# Side-chain replacements in a nanobody against a bacterial DNA methyltransferase of repair

A tryptophan, the first of an adjacent pair, was the most distinctive residue of the site, offering a broad aromatic surface among helices and polar loops. It belonged to the target, a bacterial methylated-DNA--[protein]-cysteine S-methyltransferase, and the binder was a 119-residue nanobody. All structures and binding effects were computed, and none was measured.

Target sequence: MTDFSEEVYATVQRIPRGRIINYGGVAALVGNPRAARGVGYALSHLPSGTDVPWWRVVNRRGGISTSRFTGTAQTQRAILESEGVEFDDLGHASFERFGWDPYAA

Starting nanobody: QVQLVESGGGLVQAGGSLRLSCAASGYTFNLIFIGWYRQAPGKERELVAGILTARGETYYADSVKGRFTISRDNAKNTVYLQMNSLKPEDTAVYYCAAIVTEGGLRLYWGQGTQVTVSS

Numbering is sequential along each chain and follows no antibody scheme. All replacements were made in the binder, each mutant being built on the best design so far, the current lead.

## L52V, G104L and L105Y

Binder Leu52 rested on target Trp55, and Gly104 grazed target Ser44 and His45. Leu105 lay against target Ser44, Phe69 and Thr72, sharing a backbone hydrogen bond with the serine. The mutant was likely a large setback. No reliable pose emerged, though two enlarged neighbours may have crowded CDR3.

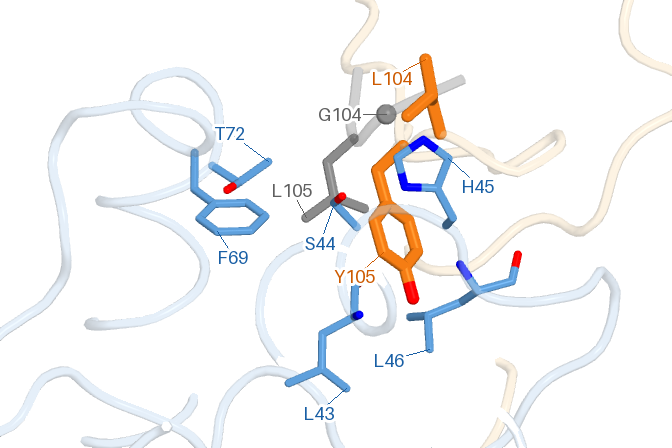
L105Y and G104L overlaid on the earlier pose near target Ser44, His45 and Phe69, with old side chains gray, new ones orange and target residues blue. Only one of the repeated predictions is pictured each time, with dashes for its possible hydrogen bonds; some don't hold up in repeat predictions, and the text doesn't count them.

## N30Y and R55K

Binder Asn30 brushed target Leu46, Pro47 and Ser48, while Arg55 lay against target Asp51. This pair was flagged as probably indistinguishable from the current lead and was not kept. Tyr30 settled on target Ser48 and Lys55 formed a salt bridge with Asp51, but binder Leu105 lost its packing against target Ser44. Gains and losses may have cancelled.

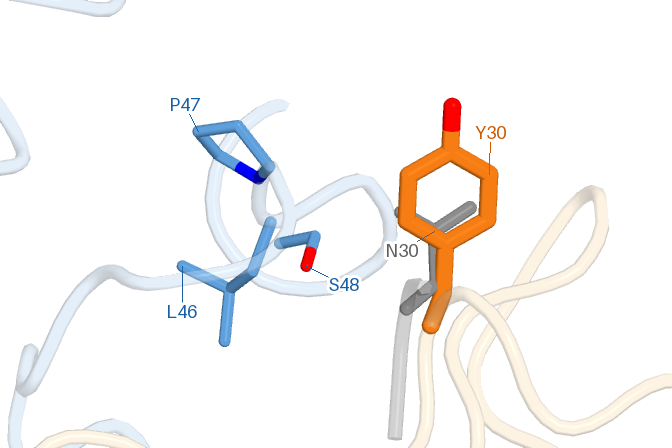
N30Y beside target Leu46, Pro47 and Ser48.

## R55D and I99L

Binder Arg55 contacted target Asp51, and Ile99 sat among target Trp54, Thr72 and Thr75. In predicted binding, the advantage went to the current lead by a wide margin. The mutant could not be placed with confidence. Aspartate may have repelled target Asp51, or leucine's different branching may have fitted poorly beside the tryptophan.

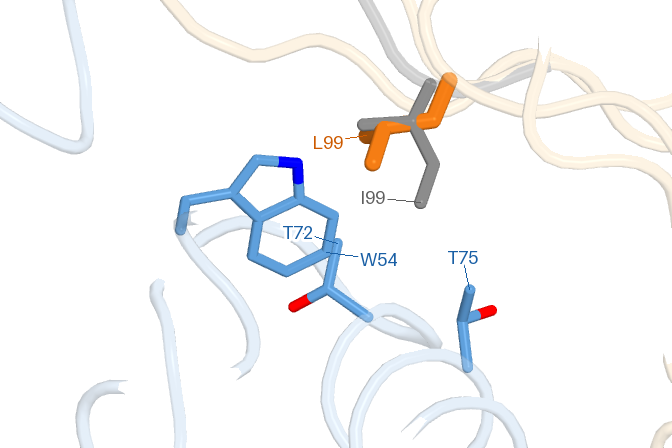
I99L among target Trp54, Thr72 and Thr75.

## F33V, L52H and L105E

Binder Phe33 covered target Thr75 and Ile79, Leu52 met target Trp55, and Leu105 met target Ser44, Phe69 and Thr72. Replacing all three was likely a severe setback. The model gave no dependable pose, plausibly because one hydrophobic side chain shrank while two others became polar.

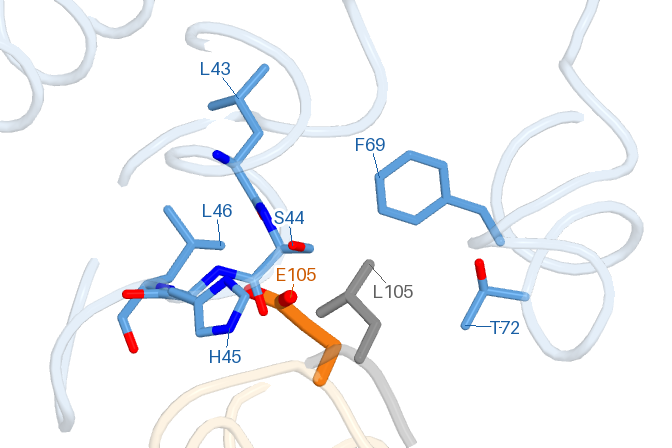
L105E overlaid on the earlier pose near target Ser44, Phe69 and Thr72.

## R55G, R106K and L107Q

Binder Arg55 leaned on target Asp51, Arg106 had no lasting contact, and Leu107 touched target Gly71. This mutant was flagged as probably tighter in the model and became the current lead.

Gln107 kept the contact with target Gly71, reached Thr72 and hydrogen-bonded to Thr75. Lys106 grazed target Thr70 and Thr72, Gly55 had no steady partner, and binder Tyr37 gained packing against target Gln74. An amide plausibly suited this threonine-rich patch better than leucine, although its contribution was not isolated.

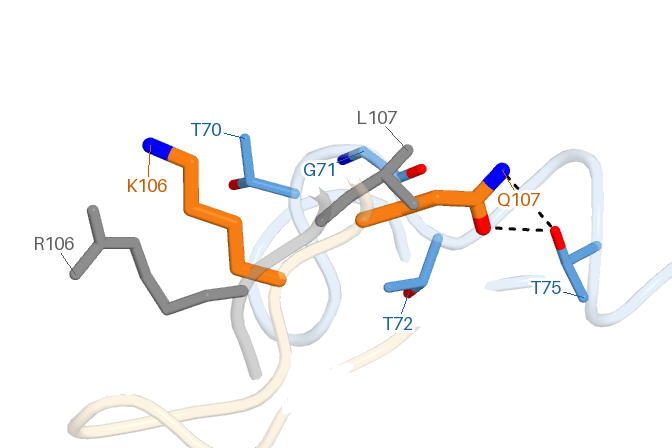
L107Q and R106K beside target Thr70, Gly71, Thr72 and Thr75.

## I99Q and G104A

Binder Ile99 bridged target Trp54, Thr72 and Thr75, and Gly104 skimmed target Ser44 and His45. The computed comparison favored the current lead. Gln99 retained only the tryptophan and Ala104 only its light touch on the serine. Binder Tyr37 also lost its hydrogen bond to the target Thr75 backbone, and Leu105 left target Trp54. A flexible, polar side chain probably filled this space less well than isoleucine.

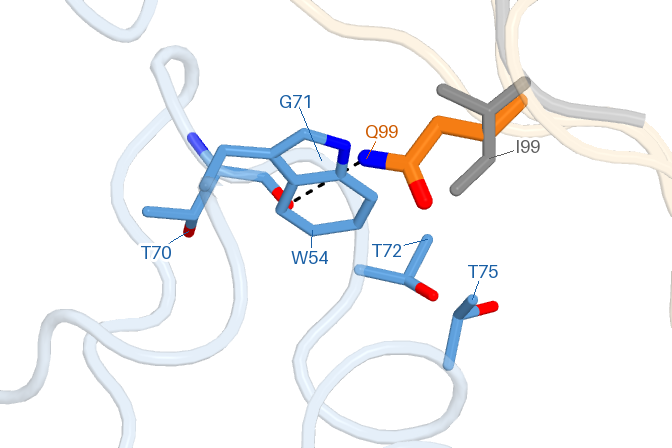
I99Q near target Trp54, Thr72 and Thr75.

## Y59A and G103E

In the current lead, Tyr59 lay against target Trp55, Ile79 and Glu83 and hydrogen-bonded to the glutamate, while Gly103 brushed target His45. The pair was likely an improvement, and both replacements were carried forward.

Ala59 only grazed target Ser82, and Glu103 remained marginal. However, binder Leu52 gained target Ile79, and binder Thr53 gained target Asp51 and Trp55, as Ala54 gave up packing on that aspartate. Removing the ring may have let CDR2 settle more favorably, outweighing the lost hydrogen bond.

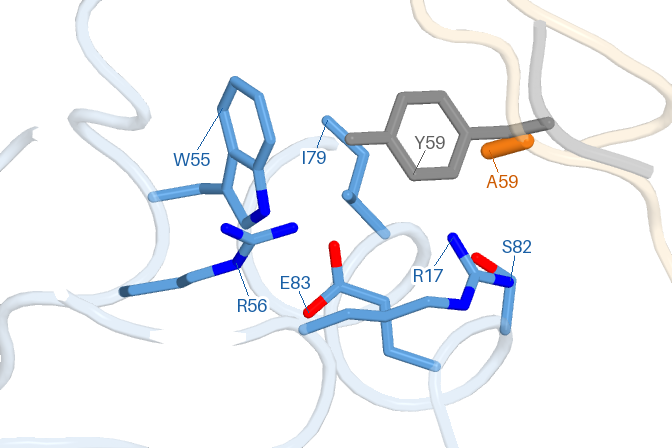
Y59A near target Trp55, Ile79, Ser82 and Glu83.

## G55R, I99D and L105P

The backbone of binder Gly55 now hydrogen-bonded to target Asp51. Ile99 touched target Trp54, Thr72 and Thr75, and Leu105 touched target Ser44 and Trp54. The mutant was flagged as probably far looser in the model than the current lead. No credible pose was found. Burying a carboxylate is costly and proline cannot donate a backbone hydrogen bond, so either could have contributed.

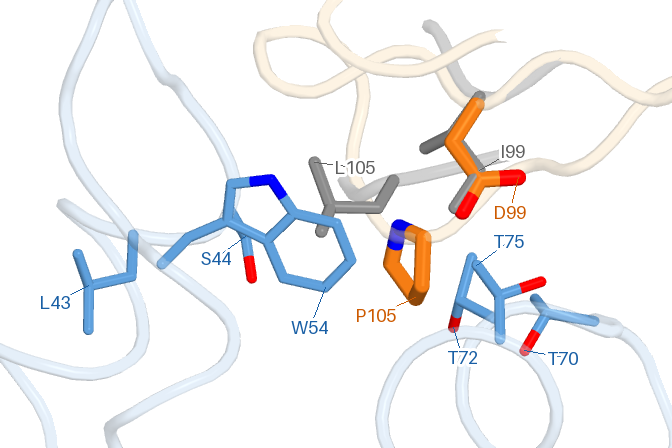
L105P and I99D overlaid on the earlier pose near target Ser44, Trp54 and Thr75.

## F33L and T58Y

Binder Phe33 spanned target Thr75 and Ile79, whereas Thr58 scarcely reached target Arg17. On predicted binding, the current lead held a large advantage. Leu33 kept only target Thr75, Tyr58 stayed peripheral, and binder Ala54 lost its backbone hydrogen bond to target Asp51. Leucine was probably too small to cover successive turns of the target helix.

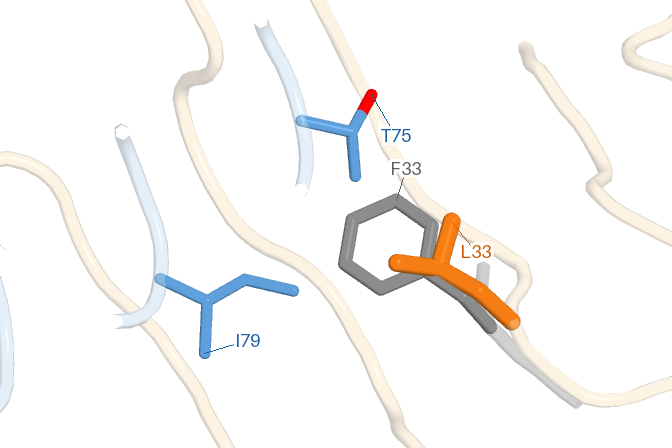
F33L against target Thr75 and Ile79.

## N30D, A59P and L105N

Binder Asn30 and Ala59 lightly touched target Ser48 and Ser82, respectively, and Leu105 rested on target Ser44 and Trp54. The combination was likely a major setback. Asn105 hydrogen-bonded to the target Leu43 backbone but lost the tryptophan, while Asp30 and Pro59 made only glancing contacts. Binder Ile32 lost target Thr50, and Thr53 lost target Asp51 and Trp55. Reduced hydrophobic cover or a proline-distorted CDR2 could explain the result.

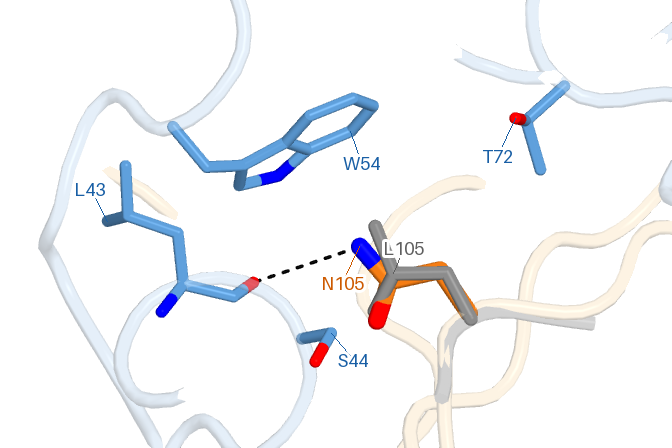
L105N near target Leu43, Ser44 and Trp54.

## L52V and E102R

Binder Leu52 sat against target Trp55 and Ile79, and Glu102 had no stable partner. This mutant was flagged as probably tighter in the prediction and became the current lead. Val52 kept both contacts, and Arg102 brushed target Ser44 and His45, changes too small to explain the gain. Valine's tolerance here suggested that the CDR3 replacements had harmed the first mutant.

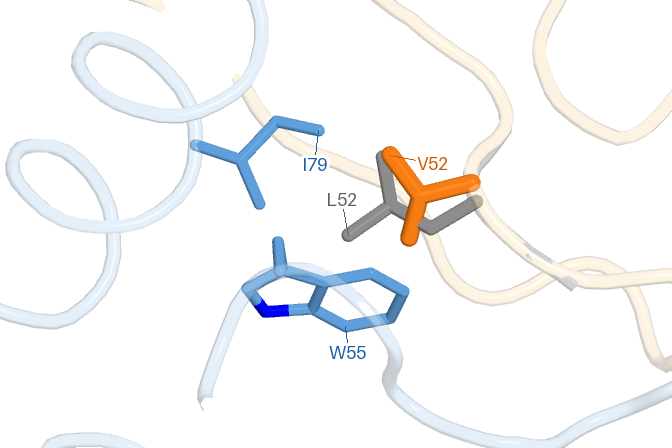
L52V against target Trp55 and Ile79.

## L31F, I32T and A59Y

Binder Leu31 made no steady contact, Ile32 lay on target Leu46 and Trp54, and Ala59 grazed target Ser82. The predicted advantage lay with the current lead. Thr32 hydrogen-bonded to the tryptophan but lost the leucine, Tyr59 met target Ala78 and Ser82, and Phe31 remained unengaged. Binder Ala54 lost target Gly49, and Gly55 lost its hydrogen bond to target Asp51. The new contacts apparently did not repay these losses.

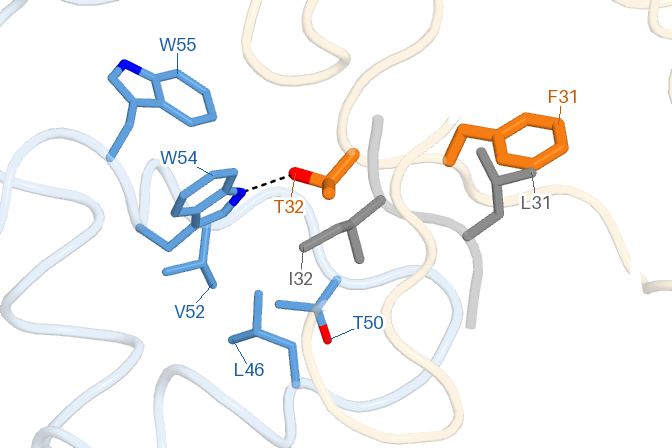
I32T and L31F near target Leu46, Thr50 and Trp54.

## A59Y and V100R

Binder Ala59 just reached target Ser82, and Val100 had no persistent contact. The pair was likely a setback. Tyr59 contacted target Trp55, Ile79, Ser82 and Glu83, hydrogen-bonding to the last, while Arg100 found no partner. Despite some gains elsewhere, binder Val52 lost target Ile79, and Thr53 lost target Asp51 and Trp55. In this pose, the ring seemed to compete with the rest of CDR2.

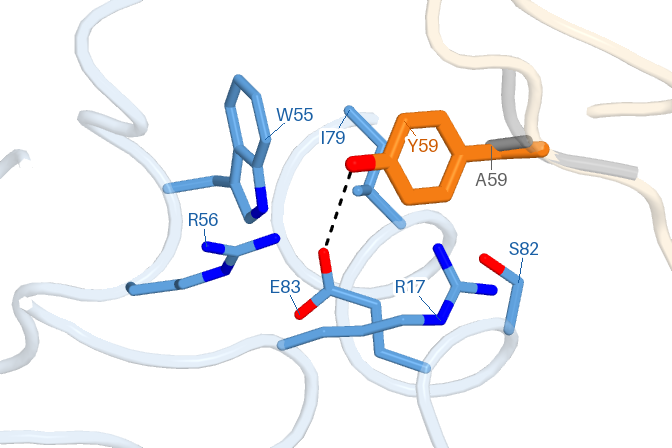
A59Y near target Trp55, Ile79, Ser82 and Glu83.

## L31F and A59Y

Binder Leu31 had no regular partner, and Ala59 skimmed target Ser82. The prediction flagged this mutant as probably looser than the current lead. Phe31 again added no contact, and Tyr59 rested only on the serine. Binder Thr101 and Gln107 gained contacts, but Glu57 lost its salt bridge to target Arg56, perhaps another way in which tyrosine disturbed CDR2.

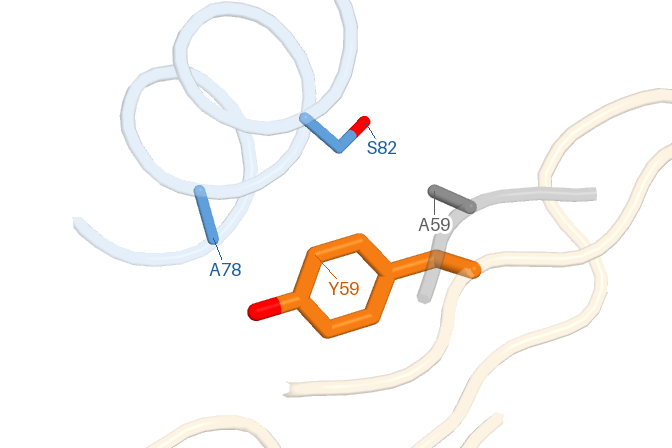
A59Y beside target Ala78 and Ser82.

## L31F and I32T

Of these CDR1 neighbours, only Ile32 steadily engaged the target, at Leu46 and Trp54. Computed binding favored the current lead. Phe31 stayed unengaged, and Thr32 hydrogen-bonded to target Trp54 but packed against neither residue. The polar bond was probably a poor substitute for hydrophobic contact.

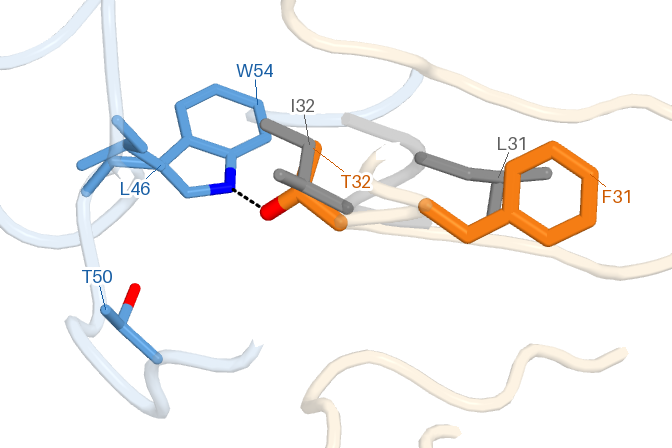
I32T and L31F beside target Leu46, Thr50 and Trp54.

## N30Y and K106S

Binder Asn30 skirted target Leu46, Pro47 and Ser48, and Lys106 grazed target Thr72. The mutant was likely a large setback. Tyr30 lay on target Ser48, and Ser106 made no steady contact. Because N30Y had earlier appeared in a neutral pair, suspicion fell on K106S, but the background differed and the contacts did not explain so large a loss.

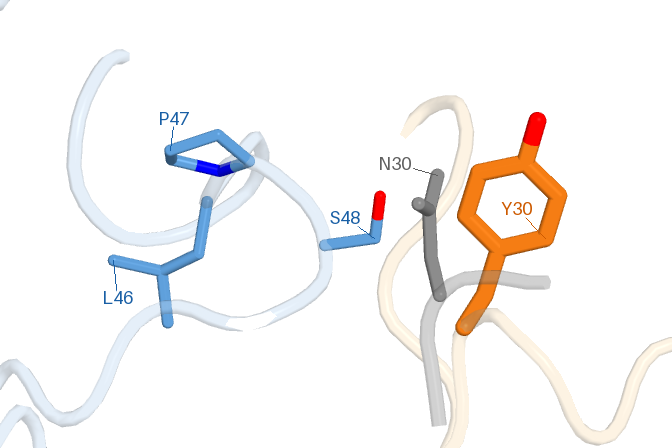
N30Y near target Leu46, Pro47 and Ser48.

## I32T, A59Y and V100R

Binder Ile32 covered target Leu46 and Trp54, Ala59 brushed target Ser82, and Val100 lacked a partner. The model flagged this mutant as probably much looser than the current lead. Thr32 traded target Leu46 for a hydrogen bond to Trp54, and Arg100 remained free. Tyr59 spread across target Arg17, Trp55, Ile79, Ser82 and Glu83, while binder Val52 and Thr53 again lost contacts. The decline exceeded that of A59Y with V100R alone, implicating I32T in this background.

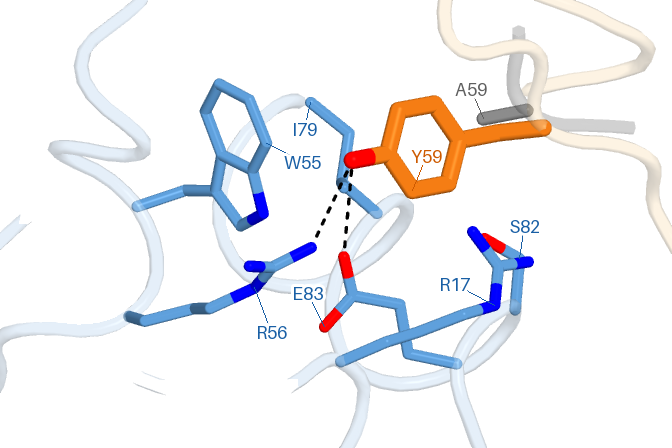
A59Y near target Arg17, Trp55, Ile79 and Glu83.

## T28L and V100R

Neither binder Thr28 nor Val100 steadily touched the target. In predicted binding, the advantage went to the current lead. Neither new side chain engaged the target, and binder Tyr37 gained packing on target Thr75, so the contacts left the loss unexplained.

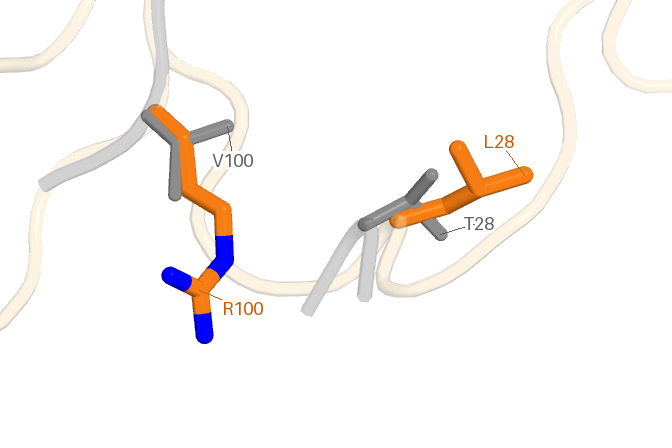
T28L and V100R, with no target residue close enough to be drawn.

## The final design and the preferences of the site

The best design overall came from the L52V and E102R mutant, which also carried R55G, Y59A, G103E, R106K and L107Q. It was predicted to bind far better than the starting nanobody, with moderate confidence in the modelled interface.

Final nanobody: QVQLVESGGGLVQAGGSLRLSCAASGYTFNLIFIGWYRQAPGKERELVAGIVTAGGETAYADSVKGRFTISRDNAKNTVYLQMNSLKPEDTAVYYCAAIVTREGLKQYWGQGTQVTVSS

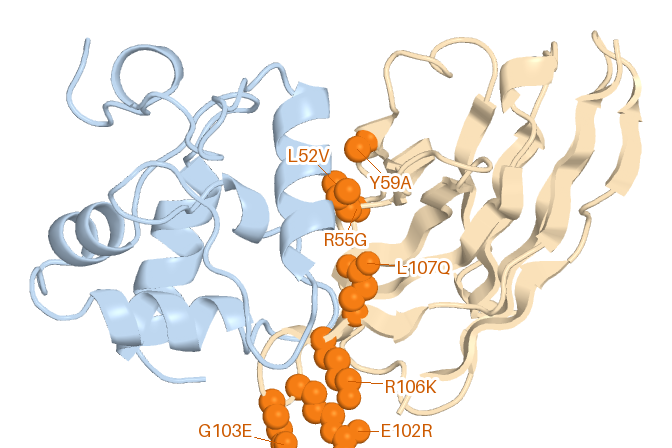
The final complex, with the target pale blue, the binder pale orange and side chains differing from the start as orange spheres.

The predictions favored hydrophobic cover for the target's tryptophans and nearby helix. Binder Ile32, Ile99 and Leu105 surrounded target Trp54, binder Val52 met target Trp55 and Ile79, and the ring of binder Phe33 spanned target Thr75 and Ile79.

Polar contacts bordered this core. Binder Tyr37 and Gln107 hydrogen-bonded to target Thr75, Thr101 bonded to the target backbone from Ser44 to Leu46, and Glu57 paired with target Arg17 and Arg56. Small residues at binder positions 55 and 59 accompanied a CDR2 whose backbone bonded to target Thr50 and Asp51.

The predictions disfavored polar replacements at binder positions 32, 99 and 105, a smaller side chain at 33, and a return to tyrosine at 59, even where a new hydrogen bond formed. Since replacements always came in groups, these preferences remained inferences from recurring patterns.